# Shaping a minibinder against a DUF1858 domain-containing protein

The starting design is a helical minibinder of 82 residues with no settled position on its target, a DUF1858 domain-containing protein from the Terrabacteria group. Every structure and every effect on binding described here is predicted by computation, not measured.

Starting design: DKAKKILISALEAARDFFEDSKPELAKKSQEAIEKAEKMESVPEDVVDKLNSILNSAKNDEDYTLSDQISDLKELIKLIKSN

Target, possibly one domain of the full protein: MITAQDKIGNILSQHPHLKQKLIERSPKFKNLENPIMLNTVGRFATVADAAKKTGEDLDELLRFLNRNL

Predicted structure:
Amino acid sequence: MITAQDKIGNILSQHPHLKQKLIERSPKFKNLENPIMLNTVGRFATVADAAKKTGEDLDELLRFLNRNL
Amino acid sequence: DKAKKILISALEAARDFFEDSKPELAKKSQEAIEKAEKMESVPEDVVDKLNSILNSAKNDEDYTLSDQISDLKELIKLIKSN
Repeated sequence: MITAQDKIGNILSQHPHLKQKLIERSPKFKNLENPIMLNTVGRFATVADAAKKTGEDLDELLRFLNRNL
Repeated sequence: DKAKKILISALEAARDFFEDSKPELAKKSQEAIEKAEKMESVPEDVVDKLNSILNSAKNDEDYTLSDQISDLKELIKLIKSN
């Protein structure tokens, strides 16, 4: 189960298919195609951080991620 | 130039990540991007530091956010020094 405090880099390492799902959901996630971003800031950026940065509703983003596991 | 693309990509990631929490660092990252864009080739010391950061971030389980911030500042300093 994915929570708000989980790190984006860890999530995408364990569930690689979610990267494309996120990009399909919103072009604001296009930077996830950057492996440098994932390997550096993705170790520290949470789902909550990603929601704030993209303007996504956190609860909706969490439901989307968990529904697509 | 592949090294230049990788360098700019890393600086863009840092700029975007830190723009809310450390806006001065994000501004310095942007200044470094602009400097790097003007370079014909990336200096070897900049390439070496960039590769060190990427390796640490990928392979060093003890690498912290503080370490990343310190490394980013040093990378920016190297870029501006060239």

Each trial mutates the parent, meaning the best binder so far, and is compared with it. Only an improvement is carried forward.

## Helix 3 and the neighboring loop

Trial 1. Does the L54V variant gain or lose affinity compared with the parent?

Result: Neither; predicted affinity is about conserved. Valine shortens binder Leu54 in helix 3 while keeping it hydrophobic. Neither design docks reliably, so there are no dependable contacts to compare.

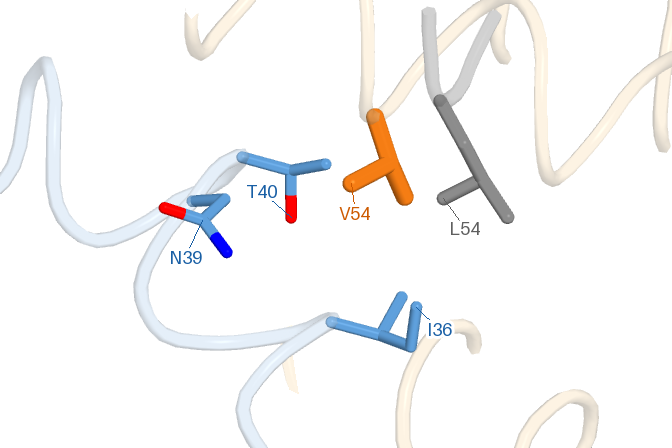
L54V near target Ile36, Asn39 and Thr40, with the old side chain gray, the new one orange and target residues blue. Dashes in these pictures mark polar contacts in a single prediction; only those that persist from model to model count as bonds in the text.

Trial 2. What happens to affinity when Y63L is introduced?

Result: Predicted affinity falls. Binder Tyr63, in a loop, gives up its aromatic ring and hydroxyl for an aliphatic side chain. Placement stays uncertain, so contacts cannot explain the loss.

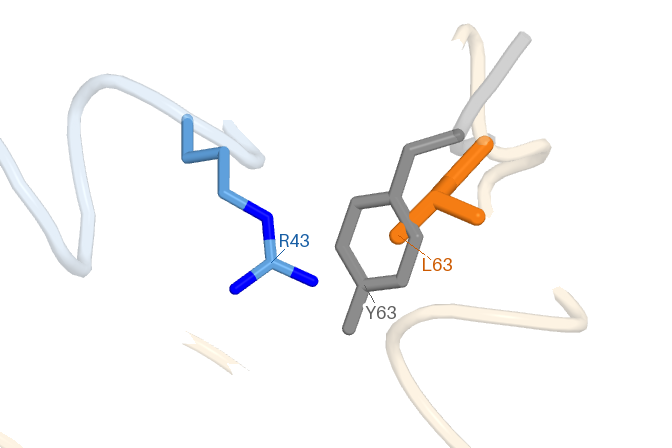
Y63L near target Arg43, with the old binder laid onto the new pose.

Trial 3. If you try A57L, what outcome do you anticipate?

Result: A decline in modelled binding. Leucine adds bulk at binder Ala57 in helix 3. Space may be limited there, though without a settled complex this is a guess.

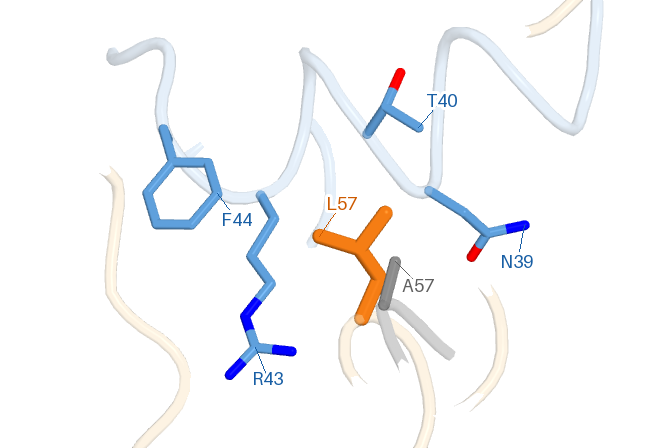
A57L near target Asn39, Thr40, Arg43 and Phe44.

## Helices 1 and 4 and their surroundings

Trial 4. Is binding better after A10V and F17Y, or not?

Result: It is predicted to be worse. In the binder's helix 1, Ala10 grows into a branched valine and Phe17 gains a hydroxyl. Docking remains unresolved, and the two effects cannot be separated.

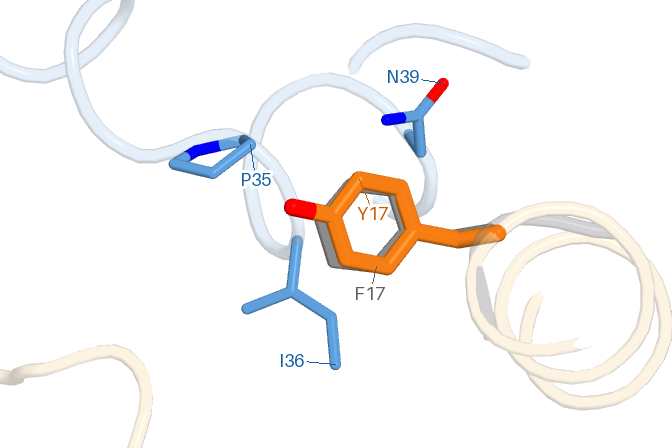
F17Y near target Pro35, Ile36 and Asn39, with the old binder laid onto the new pose.

Trial 5. Are K22E and Q68W likely to strengthen binding?

Result: Yes, the predicted gain is large, and this variant becomes the parent. The binder now takes a definite position, with its Trp68 in helix 4 resting against target Thr40, Val41 and Phe44. A broad indole ring suits this largely nonpolar patch better than polar glutamine would. Binder Glu22, in a loop, makes no lasting target contact. Tryptophan is thus the likelier cause, although the charge reversal may contribute.

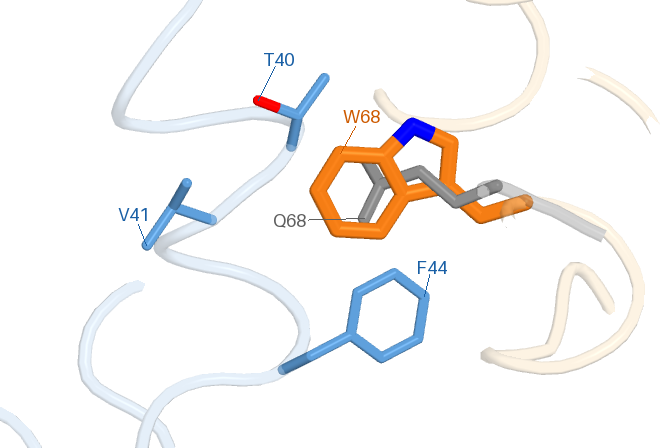
Q68W with target Thr40, Val41 and Phe44.

Trial 6. Would the binder bind better or worse after A57T and Y63W?

Result: Far worse, by prediction. Binder Thr57 keeps alanine's contact with target Thr40 and adds Asn39, while binder Trp63 now lies against target Arg43 and Phe44. Both positions retain backbone hydrogen bonds to Arg43.

Elsewhere, binder Phe17 loses target Phe44, binder Lys58 loses target Asn39, and binder Ser9 trades a hydrogen bond to target Asn34 for contact with Ile36. The larger side chains may gain their contacts by displacing better ones.

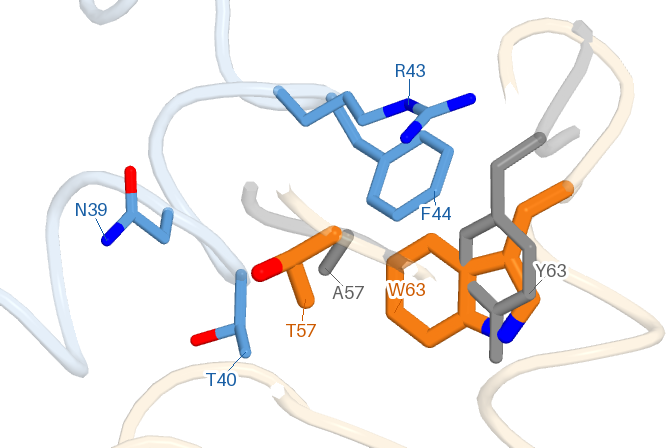
A57T and Y63W with target Asn39, Thr40, Arg43 and Phe44.

Trial 7. Does the A13F variant gain or lose affinity?

Result: It gains predicted affinity and becomes the parent. Binder Ala13 in helix 1 reaches only target Met37, whereas phenylalanine also covers Asn31, Asn34 and Ile36. Burying more of the target's hydrophobic surface apparently outweighs losing the hydrogen bond between binder Ser9 and target Asn34.

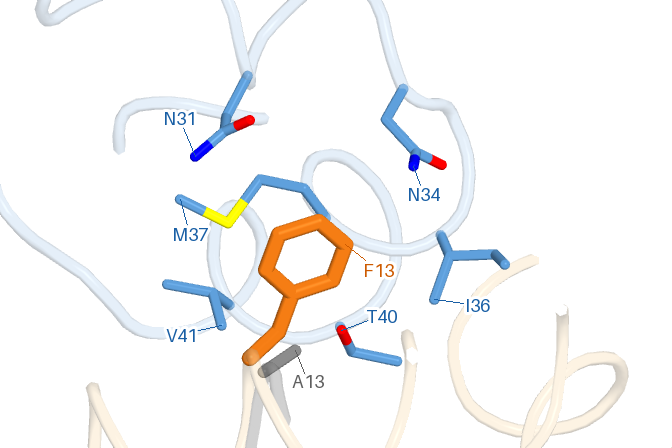
A13F with target Asn31, Asn34, Ile36, Met37, Thr40 and Val41.

Trial 8. What happens to affinity with W68F?

Result: Computed affinity falls sharply. Binder Trp68 spans target Thr40, Val41 and Phe44, but with phenylalanine the binder has no dependable placement. Being aromatic is evidently not enough, and the patch probably needs the larger double ring. This single mutation supports tryptophan's role in trial 5.

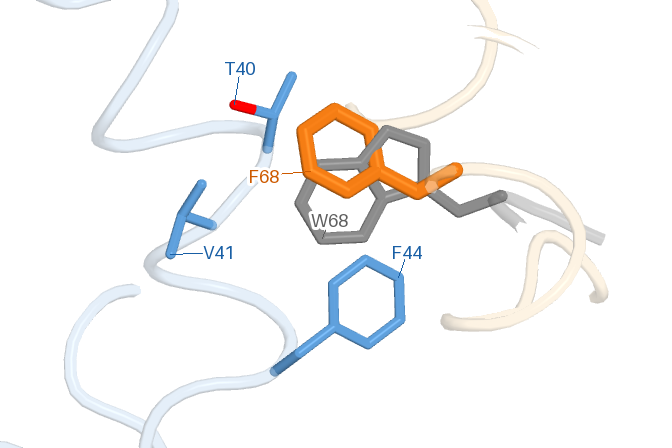
W68F with target Thr40, Val41 and Phe44.

Trial 9. What would you anticipate from F13Y together with D60Y?

Result: A decline in predicted binding. Binder Tyr13 preserves the ring's contacts and adds a hydrogen bond to target Asn34. Loop position 60 keeps its backbone hydrogen bond to target Arg43, but binder Ser56 loses its own. That loss, or the cost of stripping water from the hydroxyl of Tyr13, may exceed what the new bond returns. Either mutation could be responsible.

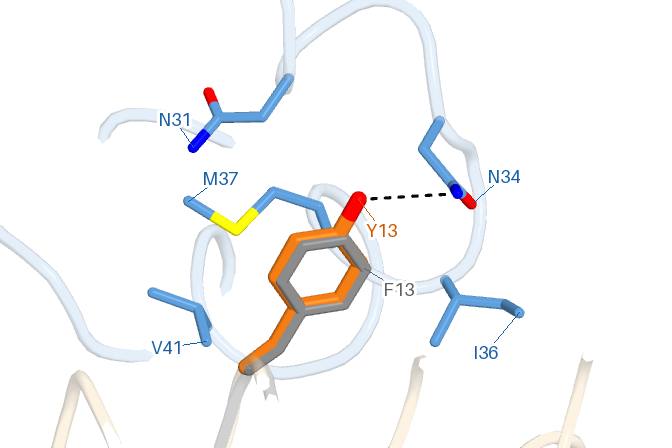
F13Y with target Asn31, Asn34, Ile36, Met37 and Val41.

Trial 10. Is binding better after F13H and Y63D, or not?

Result: It is far worse in the model, and the binder no longer sits reliably. Histidine is smaller and more polar than binder Phe13, so it probably covers target Ile36 and Met37 poorly. Binder Tyr63, which has a backbone hydrogen bond to target Arg43, loses its ring at the same time. Any attraction between the new aspartate and that arginine fails to rescue the pair.

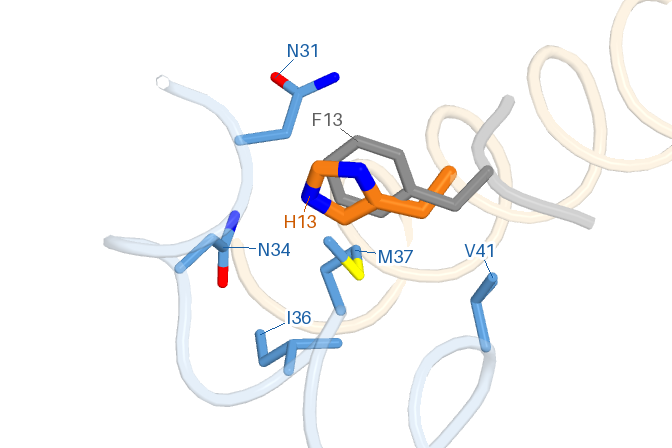
F13H with target Asn31, Asn34, Ile36, Met37 and Val41.

## Position 54 and the loop beside target Arg43

Trial 11. Are L54P and E61R likely to strengthen binding?

Result: No, they are predicted to weaken it greatly. In the parent, Leu54 grazes target Ile36 and Thr40, and the binder's Glu61 has a backbone hydrogen bond to target Arg43. The variant finds no clear docking position. Proline may disrupt helix 3, and the new arginine may repel the target's, but neither effect is isolated.

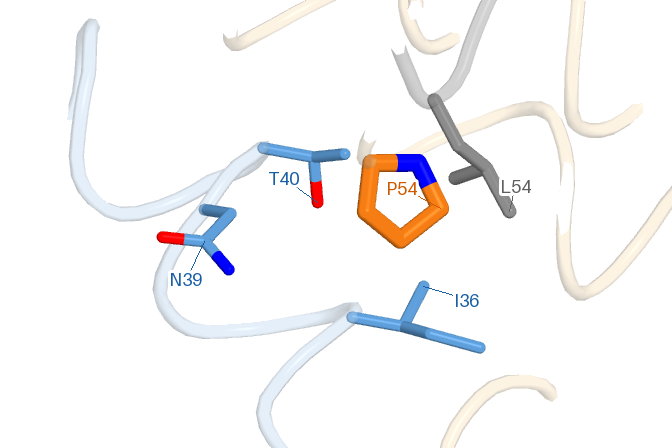
L54P with target Ile36, Asn39 and Thr40.

Trial 12. Would the binder bind better or worse after D1S and D62S?

Result: Better, by prediction, and both mutations join the parent. Binder position 1 has no persistent target contact before or after, and loop position 62 only brushes target Arg43 in both designs. Two negative charges disappear, but the contacts do not explain the gain or show which serine matters.

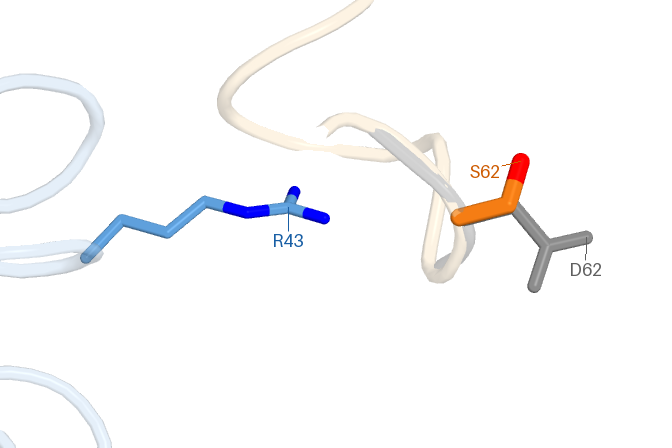
D62S with target Arg43.

Trial 13. Does the L54K variant gain or lose affinity?

Result: It loses a great deal of predicted affinity. Lysine gives up the light contact that binder Leu54 makes with target Ile36 and Thr40. A charge may be unwelcome beside this nonpolar surface, or leucine may help support the binder's own fold. A residue can matter even when its target contact is faint.

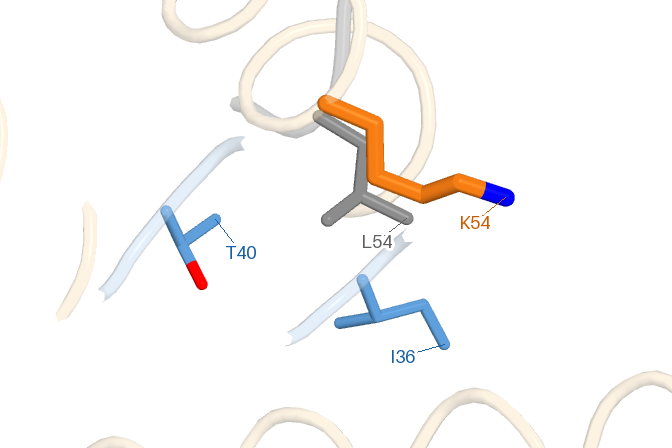
L54K with target Ile36 and Thr40.

Trial 14. What happens to affinity when I6L and L54F are introduced?

Result: Modelled affinity falls steeply. Binder Leu6 in helix 1 meets target Ile36 as isoleucine does, and binder Phe54 makes fuller contact with target Ile36 and Thr40 than leucine does. These contacts do not account for the loss. The ring may crowd its neighbors, or the altered branching at position 6 may fit poorly.

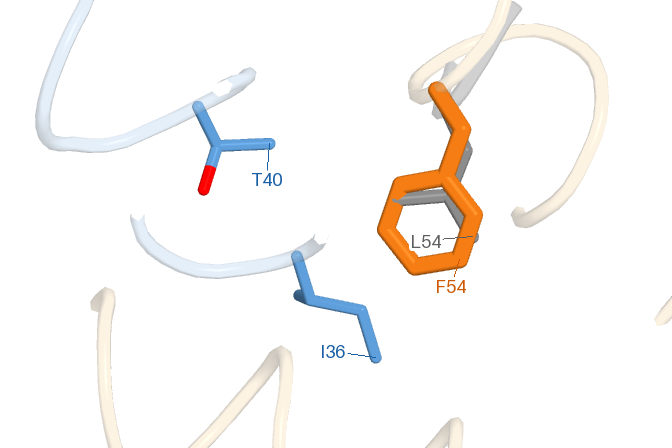
L54F with target Ile36 and Thr40.

## Along the target from Ile36 to Lys53

Trial 15. If you try A10I, what outcome do you anticipate?

Result: A large decline in predicted binding. Binder Ala10 in helix 1 just reaches target Ile36, and with isoleucine the complex loses its defined arrangement. There is probably room only for a small side chain, which would also fit the decline with valine here in trial 4.

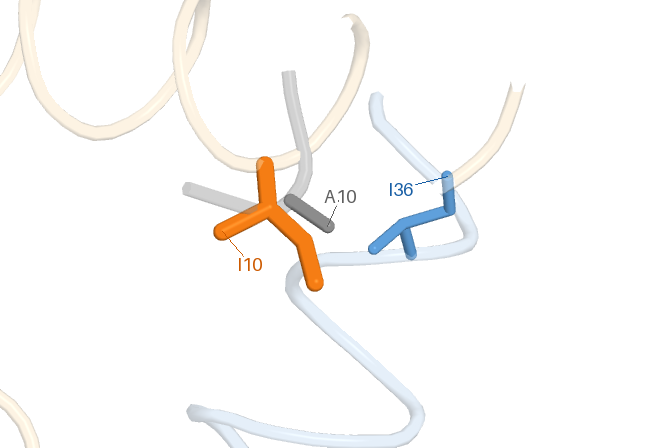
A10I with target Ile36.

Trial 16. Is binding better after S62A, or not?

Result: Not better; predicted binding is essentially unchanged, and the parent keeps Ser62. Both side chains only skim target Arg43, so the serine hydroxyl appears dispensable.

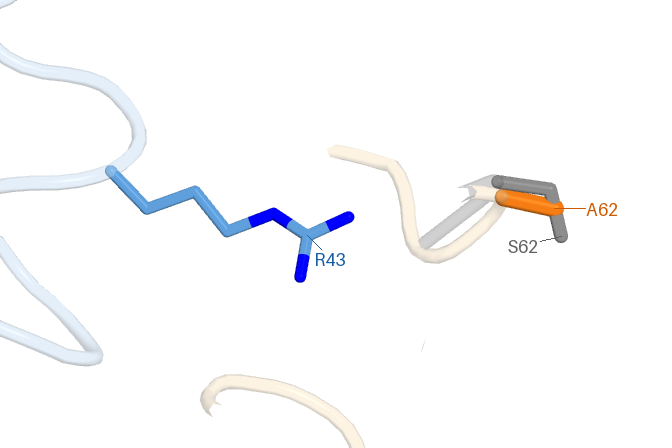
S62A with target Arg43.

Trial 17. Are E19R and L65T likely to strengthen binding?

Result: No, much weaker binding is expected, and the binder's placement becomes uncertain. In the parent, Glu19 in helix 1 forms a salt bridge with target Lys53, and the binder's Leu65 in helix 4 lies against target Phe44. Arginine would turn that attraction into repulsion, while threonine offers the ring less hydrophobic surface. Either change, or both, could cause the loss.

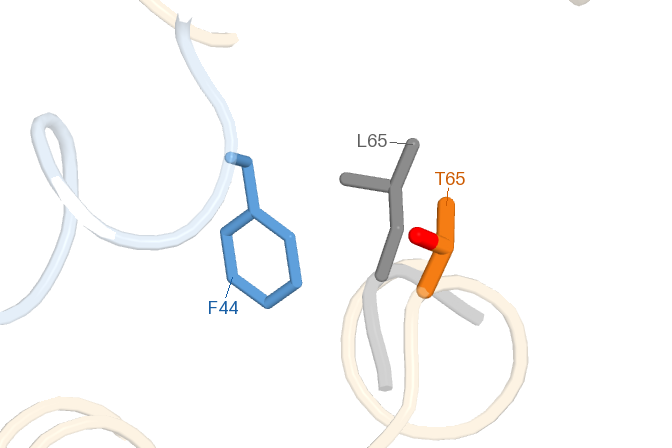
L65T with target Phe44.

Trial 18. Would the binder bind better or worse after A57I?

Result: Far worse, according to the prediction. Binder Ile57 keeps alanine's contact with target Thr40 and its backbone hydrogen bond to Arg43, and adds packing against Arg43 and Phe44. Binder Leu54 also engages target Ile36 more fully. However, binder Phe13 leaves target Asn31, Asn34 and Ile36 for Thr40 and Val41. Extra bulk seems to shift the interface, consistent with the declines in variants carrying leucine or threonine at 57.

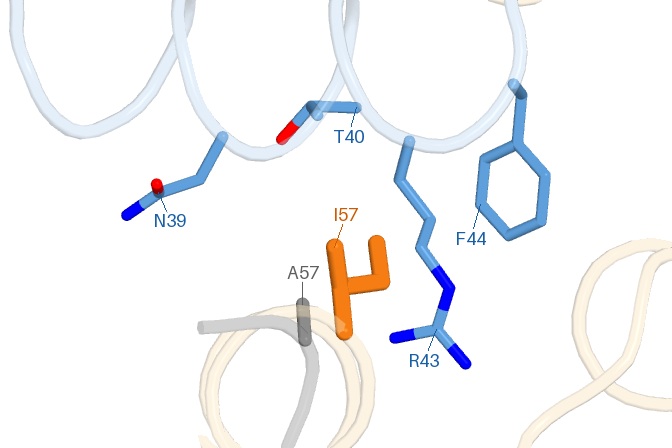
A57I with target Asn39, Thr40, Arg43 and Phe44.

## The whole interface

The best design comes from trial 12 and carries D1S, A13F, K22E, D62S and Q68W. It is predicted to bind far better than the start, through a confidently modelled interface.

Final design: SKAKKILISALEFARDFFEDSEPELAKKSQEAIEKAEKMESVPEDVVDKLNSILNSAKNDESYTLSDWISDLKELIKLIKSN

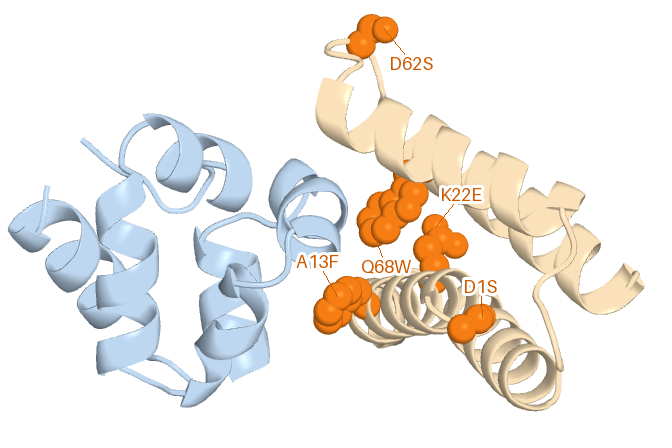
The final complex, with the target pale blue, the binder pale orange and side chains that differ from the start as orange spheres.

The predictions favor two aromatic anchors on the binder: tryptophan at 68 over target Thr40, Val41 and Phe44, and phenylalanine at 13 over target Asn31, Asn34, Ile36 and Met37. Hydrophobic side chains surround them, with binder Ile6 on target Ile36, binder Phe17 on target Val41, Phe44 and Ala45, and binder Leu65 on target Phe44.

Polar residues complete the favored interface. Target Arg43 is held by backbone hydrogen bonds involving binder Ala57, Asp60, Glu61 and Tyr63, so the loop's shape probably matters. Binder Glu19 supplies a negative charge for target Lys53, and binder Lys58 rests against target Asn39.

The predictions also favor keeping alanine at binder positions 10 and 57 and leucine at 54, while 62 accepts serine or alanine. They disfavor a smaller ring at 68, lysine at 54 and added bulk at 10 or 57. Less certainly, since the evidence comes from paired mutations, they disfavor a polar ring at 13, proline or phenylalanine at 54, arginine at 19 and threonine at 65.